The target is a bacterial dTTP/UTP pyrophosphatase.

Target sequence: MTKPIILASASPRRKELLSQLGYRFTVKATNVEERREPHESADEYVARLSKDKAQAALDLEPSAIVIGSDTVVVCEQQVLEKPHDLEHARQMLQMLSGREHQVMTAVTVASQERHETVVVSTSVWFKTLSDKEIEQYWQTGEPCDKAGSYGIQGIGGRFVTRIEGSYHAVVGLPLFETDQLLQKFL

Starting minibinder sequence: HNYLPEEERSKFKVKFVRAINKFRDEYPEEYFEELREFFYELIDEYMGEDPKYYELLRNIVARLLQ

Co-folded model of the target and the binder:
């Protein structure tokens, strides 16, 4: 009897990416508090969130294979969150301007018997952004729900000059690593 | 004179965009016309008489719910 697969994420990007791998699954996102603990590094934070999301889904569906994931943007050792307002978005985009940053995506695949977590870090380079470009980008609305105030799949993709790592991890789900993890459970 | 300060306008915009994206993700595209009208009515109700900010938010709705 084949265990059902559950994606513990409401992210439409993660749903689309997992579908591209050809797996059948259902979505069951739960509310998990996303608050960084004192002295927690970015990779520890994102890994913990992925595990917490997977565990919450597993608690609801103990017979399933669950997939939890989370993504953070890290620049100069700071985790960049979703903006609260224009000034917050401006500060983050100014920090990313002309610099390398990391996008870290964690994926946890779990069942009652087994838990496996991977963290995939991808380097992303921005061109230098003018104040006018930042204002115009804010006006689009695209930065408003994005960690680091940009999305690589959309208008913000025009800022990216180079990537080293996994493009799909930057979007929200590393396809290779997710497939490798799932094969251990199937 | 019911204009919100710029700081409060940008905070509203964040919440507004996030709400649009949530509804877009939960409803099929055949409902997008109704969703656009719903969000246009919210702009009318909350933005009062600020025509530049009104137009900005309407353009965002149109783009996100194509």

All structures and outcomes below are computed predictions, and none has been checked by experiment.

## Round 1

Q: What does K11A/K52E, which replaces lysines on helices 1 and 3, do to the starting binder?

A: It is predicted to destabilize the complex, so the starting design remains the current lead. Binder K11 rests against target D85, while K52 has no steady partner. The variant cannot be placed reliably on the target, and the effects of the two edits cannot be separated.

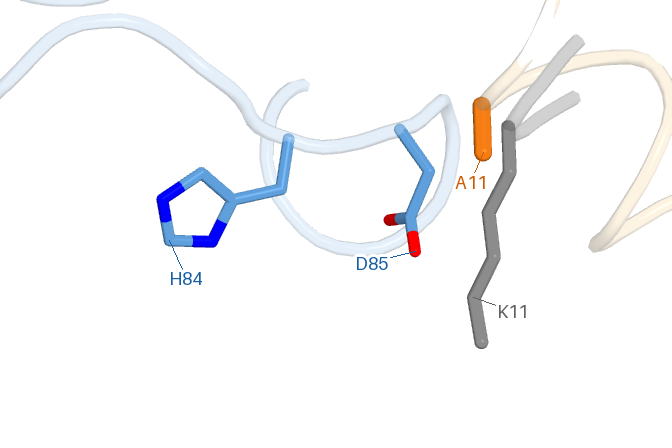
K11A beside target H84 and D85, with the old side chain in gray, the new one in orange and target residues in blue. These views use one predicted model apiece and draw its polar contacts as dashes; the text goes by what most predictions agree on, which may be fewer bonds.

## Round 2

Q: How does K11M/R63E, again on helices 1 and 3, fare?

A: The pair is expected to hurt and is dropped. Binder R63 lies against target T140 and hydrogen-bonds to its backbone. Glutamate cannot donate such a bond, a plausible cost, but the variant's pose is uncertain and K11M may contribute.

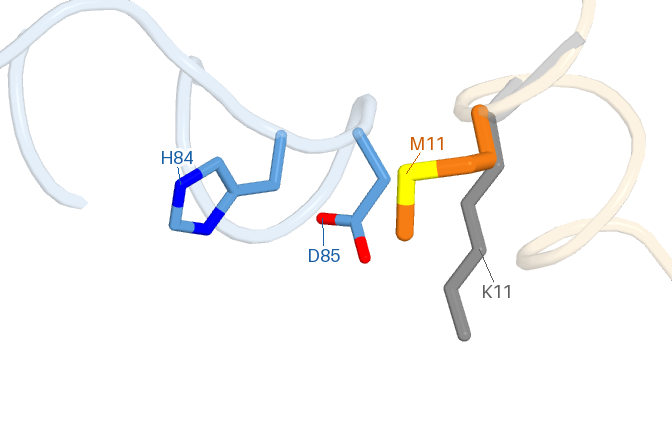
K11M near target H84 and D85, with the variant overlaid on the earlier pose.

## Round 3

Q: D25L/I60N makes a helix 1 position nonpolar and a helix 3 position polar. What follows?

A: Predicted stability falls, and the current lead stays. Binder D25 sits against target P12, and binder I60 against target T140. Asparagine may suit the threonine's methyl group less well than isoleucine does, though without a dependable pose either edit could be responsible.

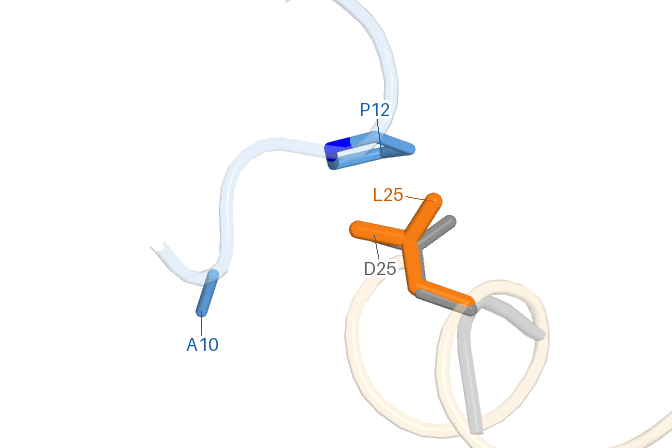
D25L near target A10 and P12, with the variant superimposed on the earlier pose.

## Round 4

Q: What is the effect of S10E/L56S, which adds an acid to helix 1 and shrinks a helix 3 side chain?

A: It is predicted to destabilize the complex and is not kept. Binder S10 nestles among target D85, L86 and W138, hydrogen-bonding to the L86 backbone, while binder L56 leans on target Q139. The new contacts are unresolved, but a larger, negative residue beside D85 and reduced packing at Q139 are both possible penalties.

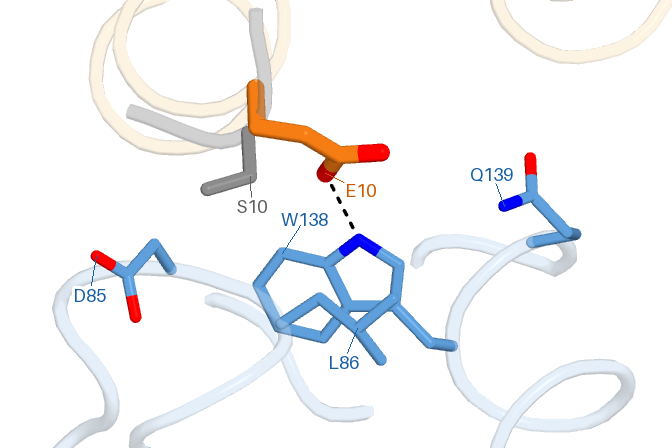
S10E with target D85, L86, W138 and Q139.

## Round 5

Q: R18E reverses a charge on helix 1. Does it help or hurt?

A: It is expected to hurt, so arginine stays. Binder R18 lies along target K82 and D145 and hydrogen-bonds to the backbones of target P83 and C144. No clear pose emerges for the variant, but glutamate probably forfeits those bonds and may be repelled by D145.

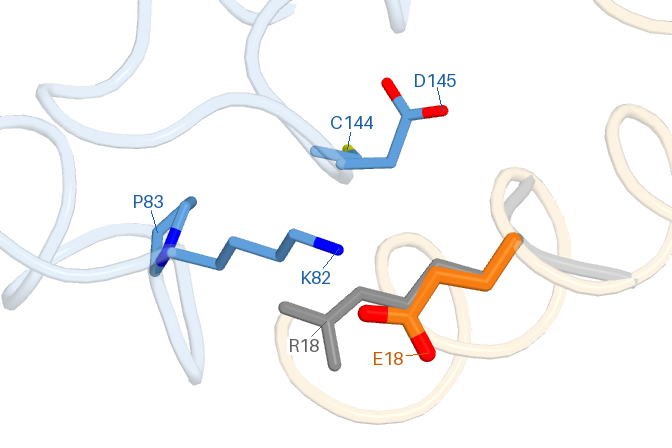
R18E with target K82, P83, C144 and D145, the variant overlaid on the earlier pose.

## Round 6

Q: K11A/K13F makes two helix 1 lysines nonpolar. What happens?

A: The pair is predicted to stabilize the complex greatly and becomes the current lead. Binder K13 contacts target W138 and C144 and hydrogen-bonds to the W138 backbone; F13 gives up that bond and settles against target L86 and C144. Binder A11 only grazes target H84 and D85. Nearby, target D85 loses contact with binder S10 and gains it with V14, while binder K52 forms a salt bridge to target E135.

Burying a ring on a nonpolar patch is an attractive explanation, especially as K11A also appears in the unsuccessful round 1, but neither edit is tested alone.

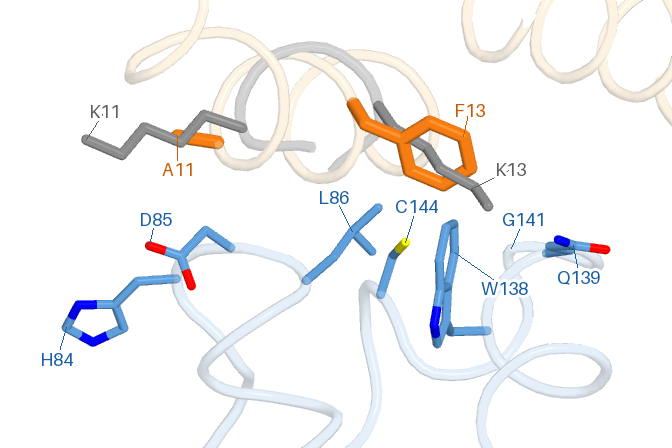
K11A/K13F with target residues including D85, L86, W138 and C144.

## Round 7

Q: How do the modest substitutions S10A/I60L affect the current lead?

A: They are expected to hurt badly and are discarded. In the current lead, binder S10 hydrogen-bonds to target E87 and the L86 backbone, and alanine lacks its hydroxyl. Leucine also changes the shape that binder position 60 presents to target T140. Either could matter, and the variant has no trustworthy pose.

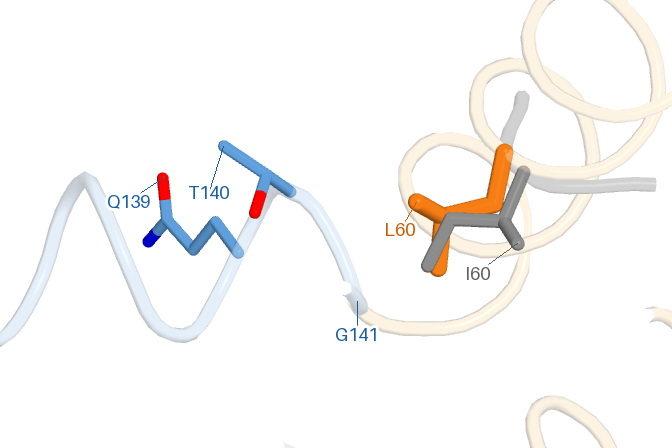
I60L with target Q139, T140 and G141.

## Round 8

Q: What about S10L alone?

A: A large destabilization is predicted, so serine stays. The variant's placement is uncertain, but this time the loss belongs to binder position 10. Leucine's side chain cannot hydrogen-bond to target L86 or E87 and may also be too bulky.

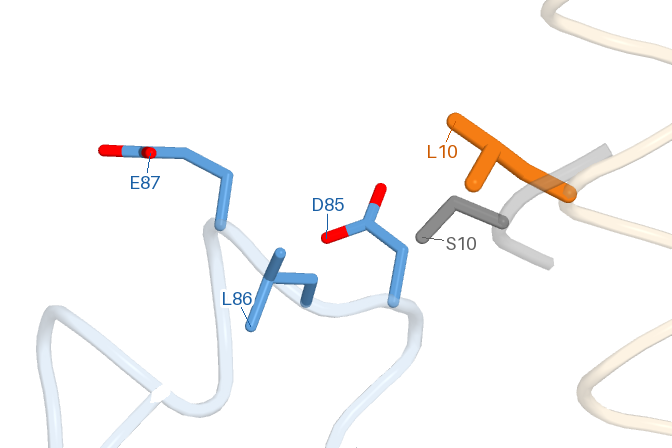
S10L with target D85, L86 and E87.

## Round 9

Q: S10E/F13Y adds a carboxylate and a ring hydroxyl to helix 1. What results?

A: The combination is expected to hurt severely and is set aside. Binder E10 touches target D85 and keeps a bond to the L86 backbone. Binder Y13 contacts target W138 and C144 and hydrogen-bonds to the W138 and G141 backbones. However, binder V14 loses target H84, D85 and C144. The new bonds may come at the price of close packing, with repulsion between E10 and D85 another possible cost.

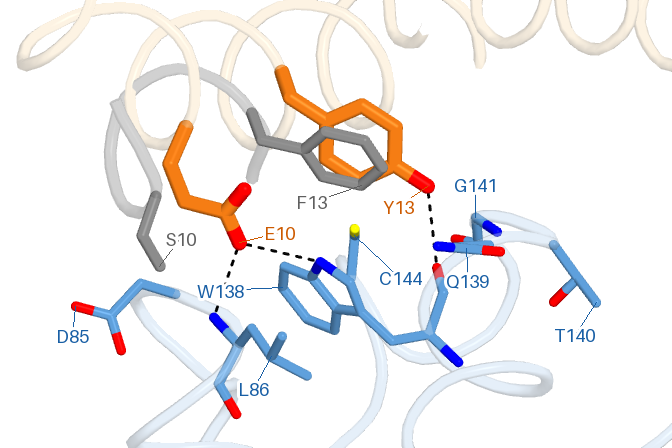
S10E/F13Y with target residues including D85, L86, W138, G141 and C144.

## Round 10

Q: How does the branched side chain of S10I fare?

A: It is predicted to destabilize the complex sharply, leaving the current lead in place. No reliable pose is found. With alanine, leucine, isoleucine and glutamate all appearing in poorer variants, the site beside target L86 seems to favor a residue that is both small and able to hydrogen-bond.

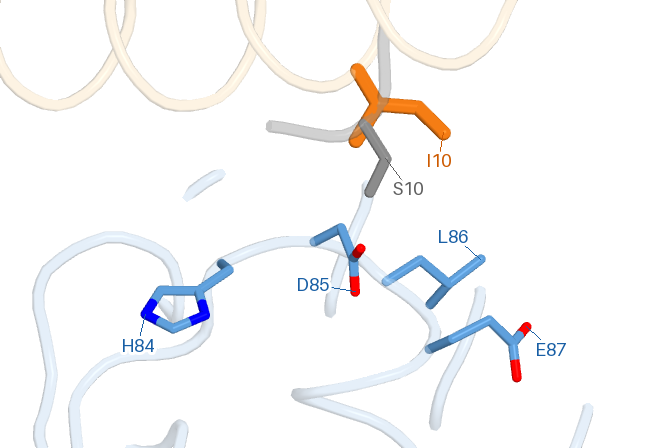
S10I with target H84, D85, L86 and E87.

## Round 11

Q: K52Y puts an aromatic residue on helix 3. What does it do?

A: It is expected to help and joins the current lead. Binder position 52 trades its salt bridge with target E135 for hydrogen bonds to target E135 and Q139, and binder S10 regains contact with target D85. Tyrosine's rigid ring may hold its hydroxyl where it can reach both partners on this target helix.

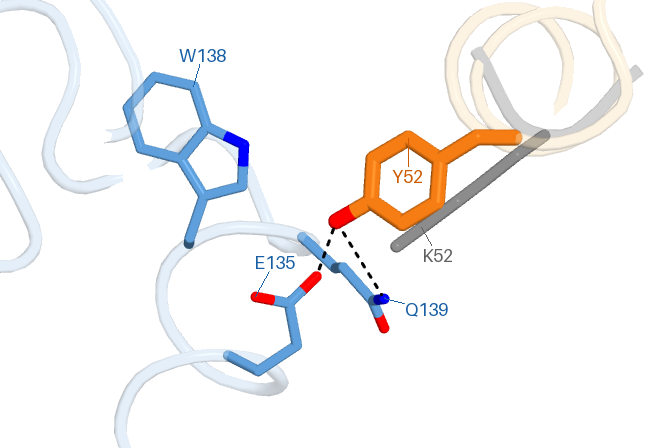
K52Y with target E135, W138 and Q139.

## Round 12

Q: What comes of F32Y/Y52E, on helices 2 and 3?

A: Predicted stability drops steeply, and neither edit is kept. Binder E52 has no lasting target contact, so the bonds to target E135 and Q139 disappear, and binder V14 loses target D85. Binder position 32 makes no steady contact with either ring, but an indirect effect of F32Y cannot be excluded.

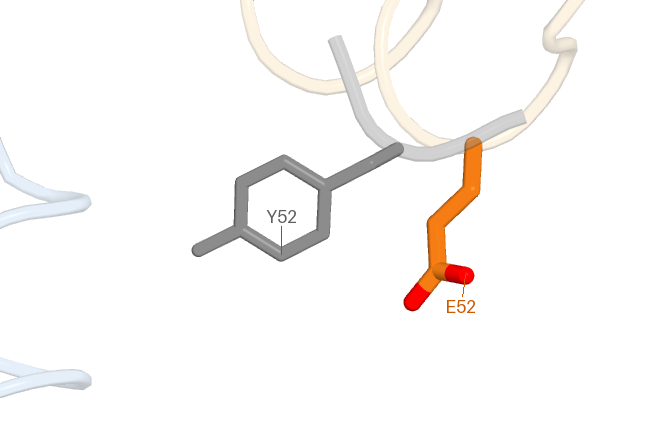
Y52E with the old binder overlaid on the new pose and no target residue near enough to draw.

## Round 13

Q: L56S/V61A trims two nonpolar side chains on helix 3. What is the result?

A: It is predicted to destabilize the complex and is dropped. Binder S56 hydrogen-bonds to target Q139 in place of leucine's packing, and binder F13 gains contact with Q139. Yet binder V14 loses target H84 and D85, and binder R18 loses target K82. Position 61 has no steady target partner before or after, so any effect there is probably indirect.

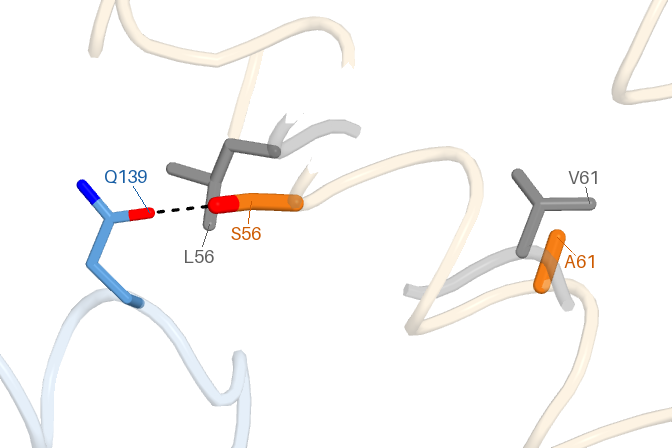
L56S/V61A with target Q139.

## Round 14

Q: How does helix 3 respond to Y52S/I60H?

A: The pair is expected to hurt considerably, so the current lead stands. Binder S52 loses the bonds to target E135 and Q139. Binder I60 only brushes target Q139, T140 and G141 in the current lead, whereas H60 rests on T140 and bonds to its backbone. That added contact does not rescue the pair, and the cost cannot be assigned to either edit.

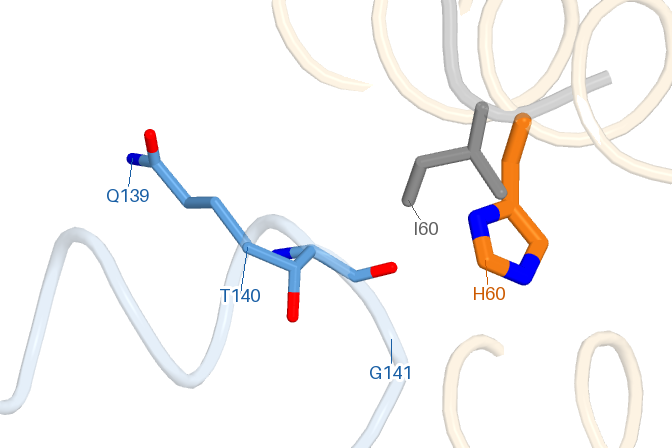
I60H with target Q139, T140 and G141.

## Round 15

Q: F13Y/R18K preserves an aromatic ring and a positive charge on helix 1. What happens?

A: Strong destabilization is predicted, and both edits are rejected. In the current lead, binder F13 covers target W138, G141 and C144, while binder R18 bonds to the backbones of target P83 and C144. The variant's pose is unresolved. Lysine may fail to reproduce arginine's spread of hydrogen bonds, but F13Y, shared with round 9, is also suspect.

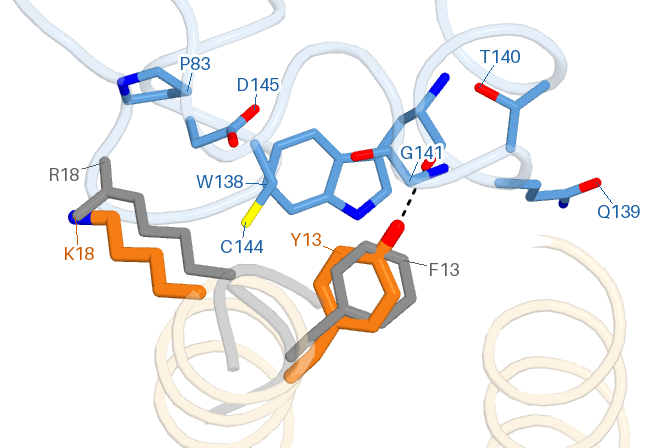
F13Y/R18K with target residues including P83, W138, G141, C144 and D145.

## Round 16

Q: F12Y/L64K adds polarity to helices 1 and 3. What is its effect?

A: It is predicted to stabilize the complex, and both edits enter the current lead. Neither position has a steady target contact before or after. Elsewhere, binder Y53 gains a hydrogen bond to target W138, and binder V14 loses target D85. A subtle repositioning is possible, but contacts at the edited sites do not explain the gain.

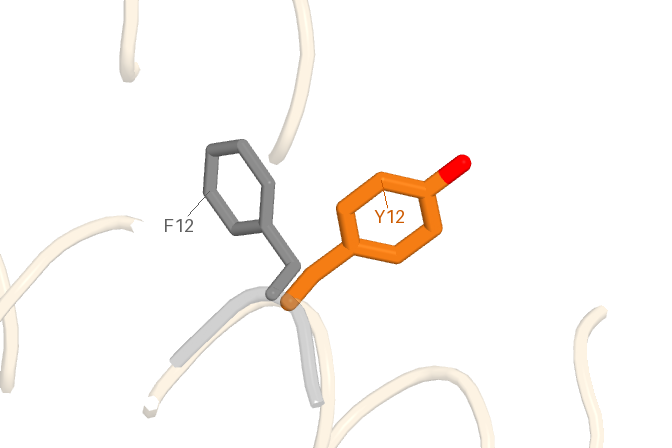
F12Y, with no target residue close enough to show.

## Round 17

Q: What does Y52E do on its own?

A: Predicted stability is essentially unchanged, and the current lead keeps tyrosine. Binder E52 gives up the bonds to target E135 and Q139 and sits near the like charge of E135. Binder V14 and Y53 also lose their packing against target H84 and W138, respectively.

These losses do not explain a neutral outcome. The contrast with round 12 suggests that F32Y is costly there, or that F12Y/L64K makes Y52 less important.

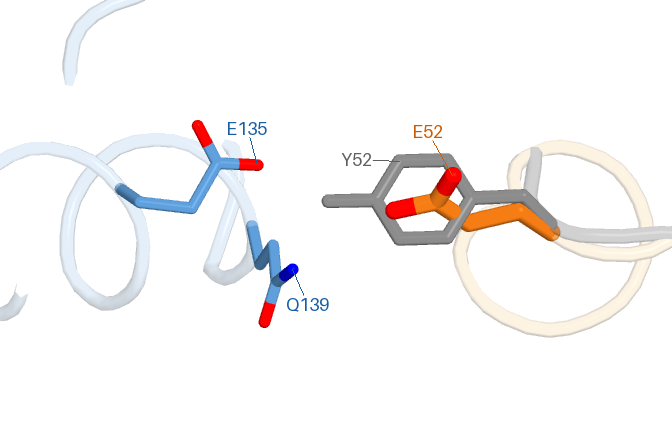
Y52E with target E135 and Q139.

## What the target favors

The best design is the one from round 16. It carries K11A/F12Y/K13F/K52Y/L64K and is predicted to form a far more stable complex than the starting binder, with a confidently modelled interface.

Final sequence: HNYLPEEERSAYFVKFVRAINKFRDEYPEEYFEELREFFYELIDEYMGEDPYYYELLRNIVARKLQ

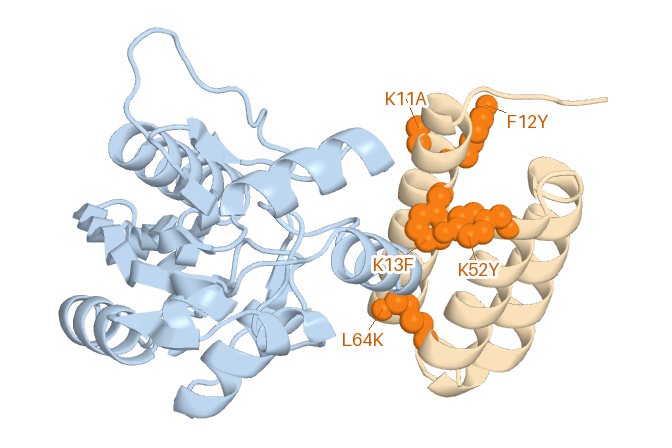
The final complex, with the target in pale blue, the binder in pale orange and side chains that differ from the start as orange spheres.

On binder helix 1, the predictions favor a small hydrogen-bonding serine at position 10, against the backbone of target L86, and arginine at 18, reaching the backbones of target P83 and C144. Single edits support both. Between them, phenylalanine at 13 covers target W138, G141 and C144, although its benefit is seen only together with A11. Binder V14 and V17 extend the nonpolar contact around target C144, and binder N21 bonds to target D145, but these three are never varied.

On binder helix 3, the favored design has nonpolar L56 and I60 against target Q139 and T140, with binder R63 bonding to the T140 backbone and binder Y53 to target W138. Evidence for positions 56, 60 and 63 comes only from paired edits, and Y53 is untested. Tyrosine at 52 is preferred to lysine beside target E135 and Q139, though glutamate does about as well in the final design. The more polar pair Y12 and K64 is favored without steady target contact.

The predictions argue against bulky residues at binder position 10 and charge reversal at 18. Less directly, they disfavor alanine or glutamate at 10, tyrosine at 13, lysine at 18 and polar replacements at 56 or 60. They also caution against gaining a hydrogen bond while losing the packing around binder V14.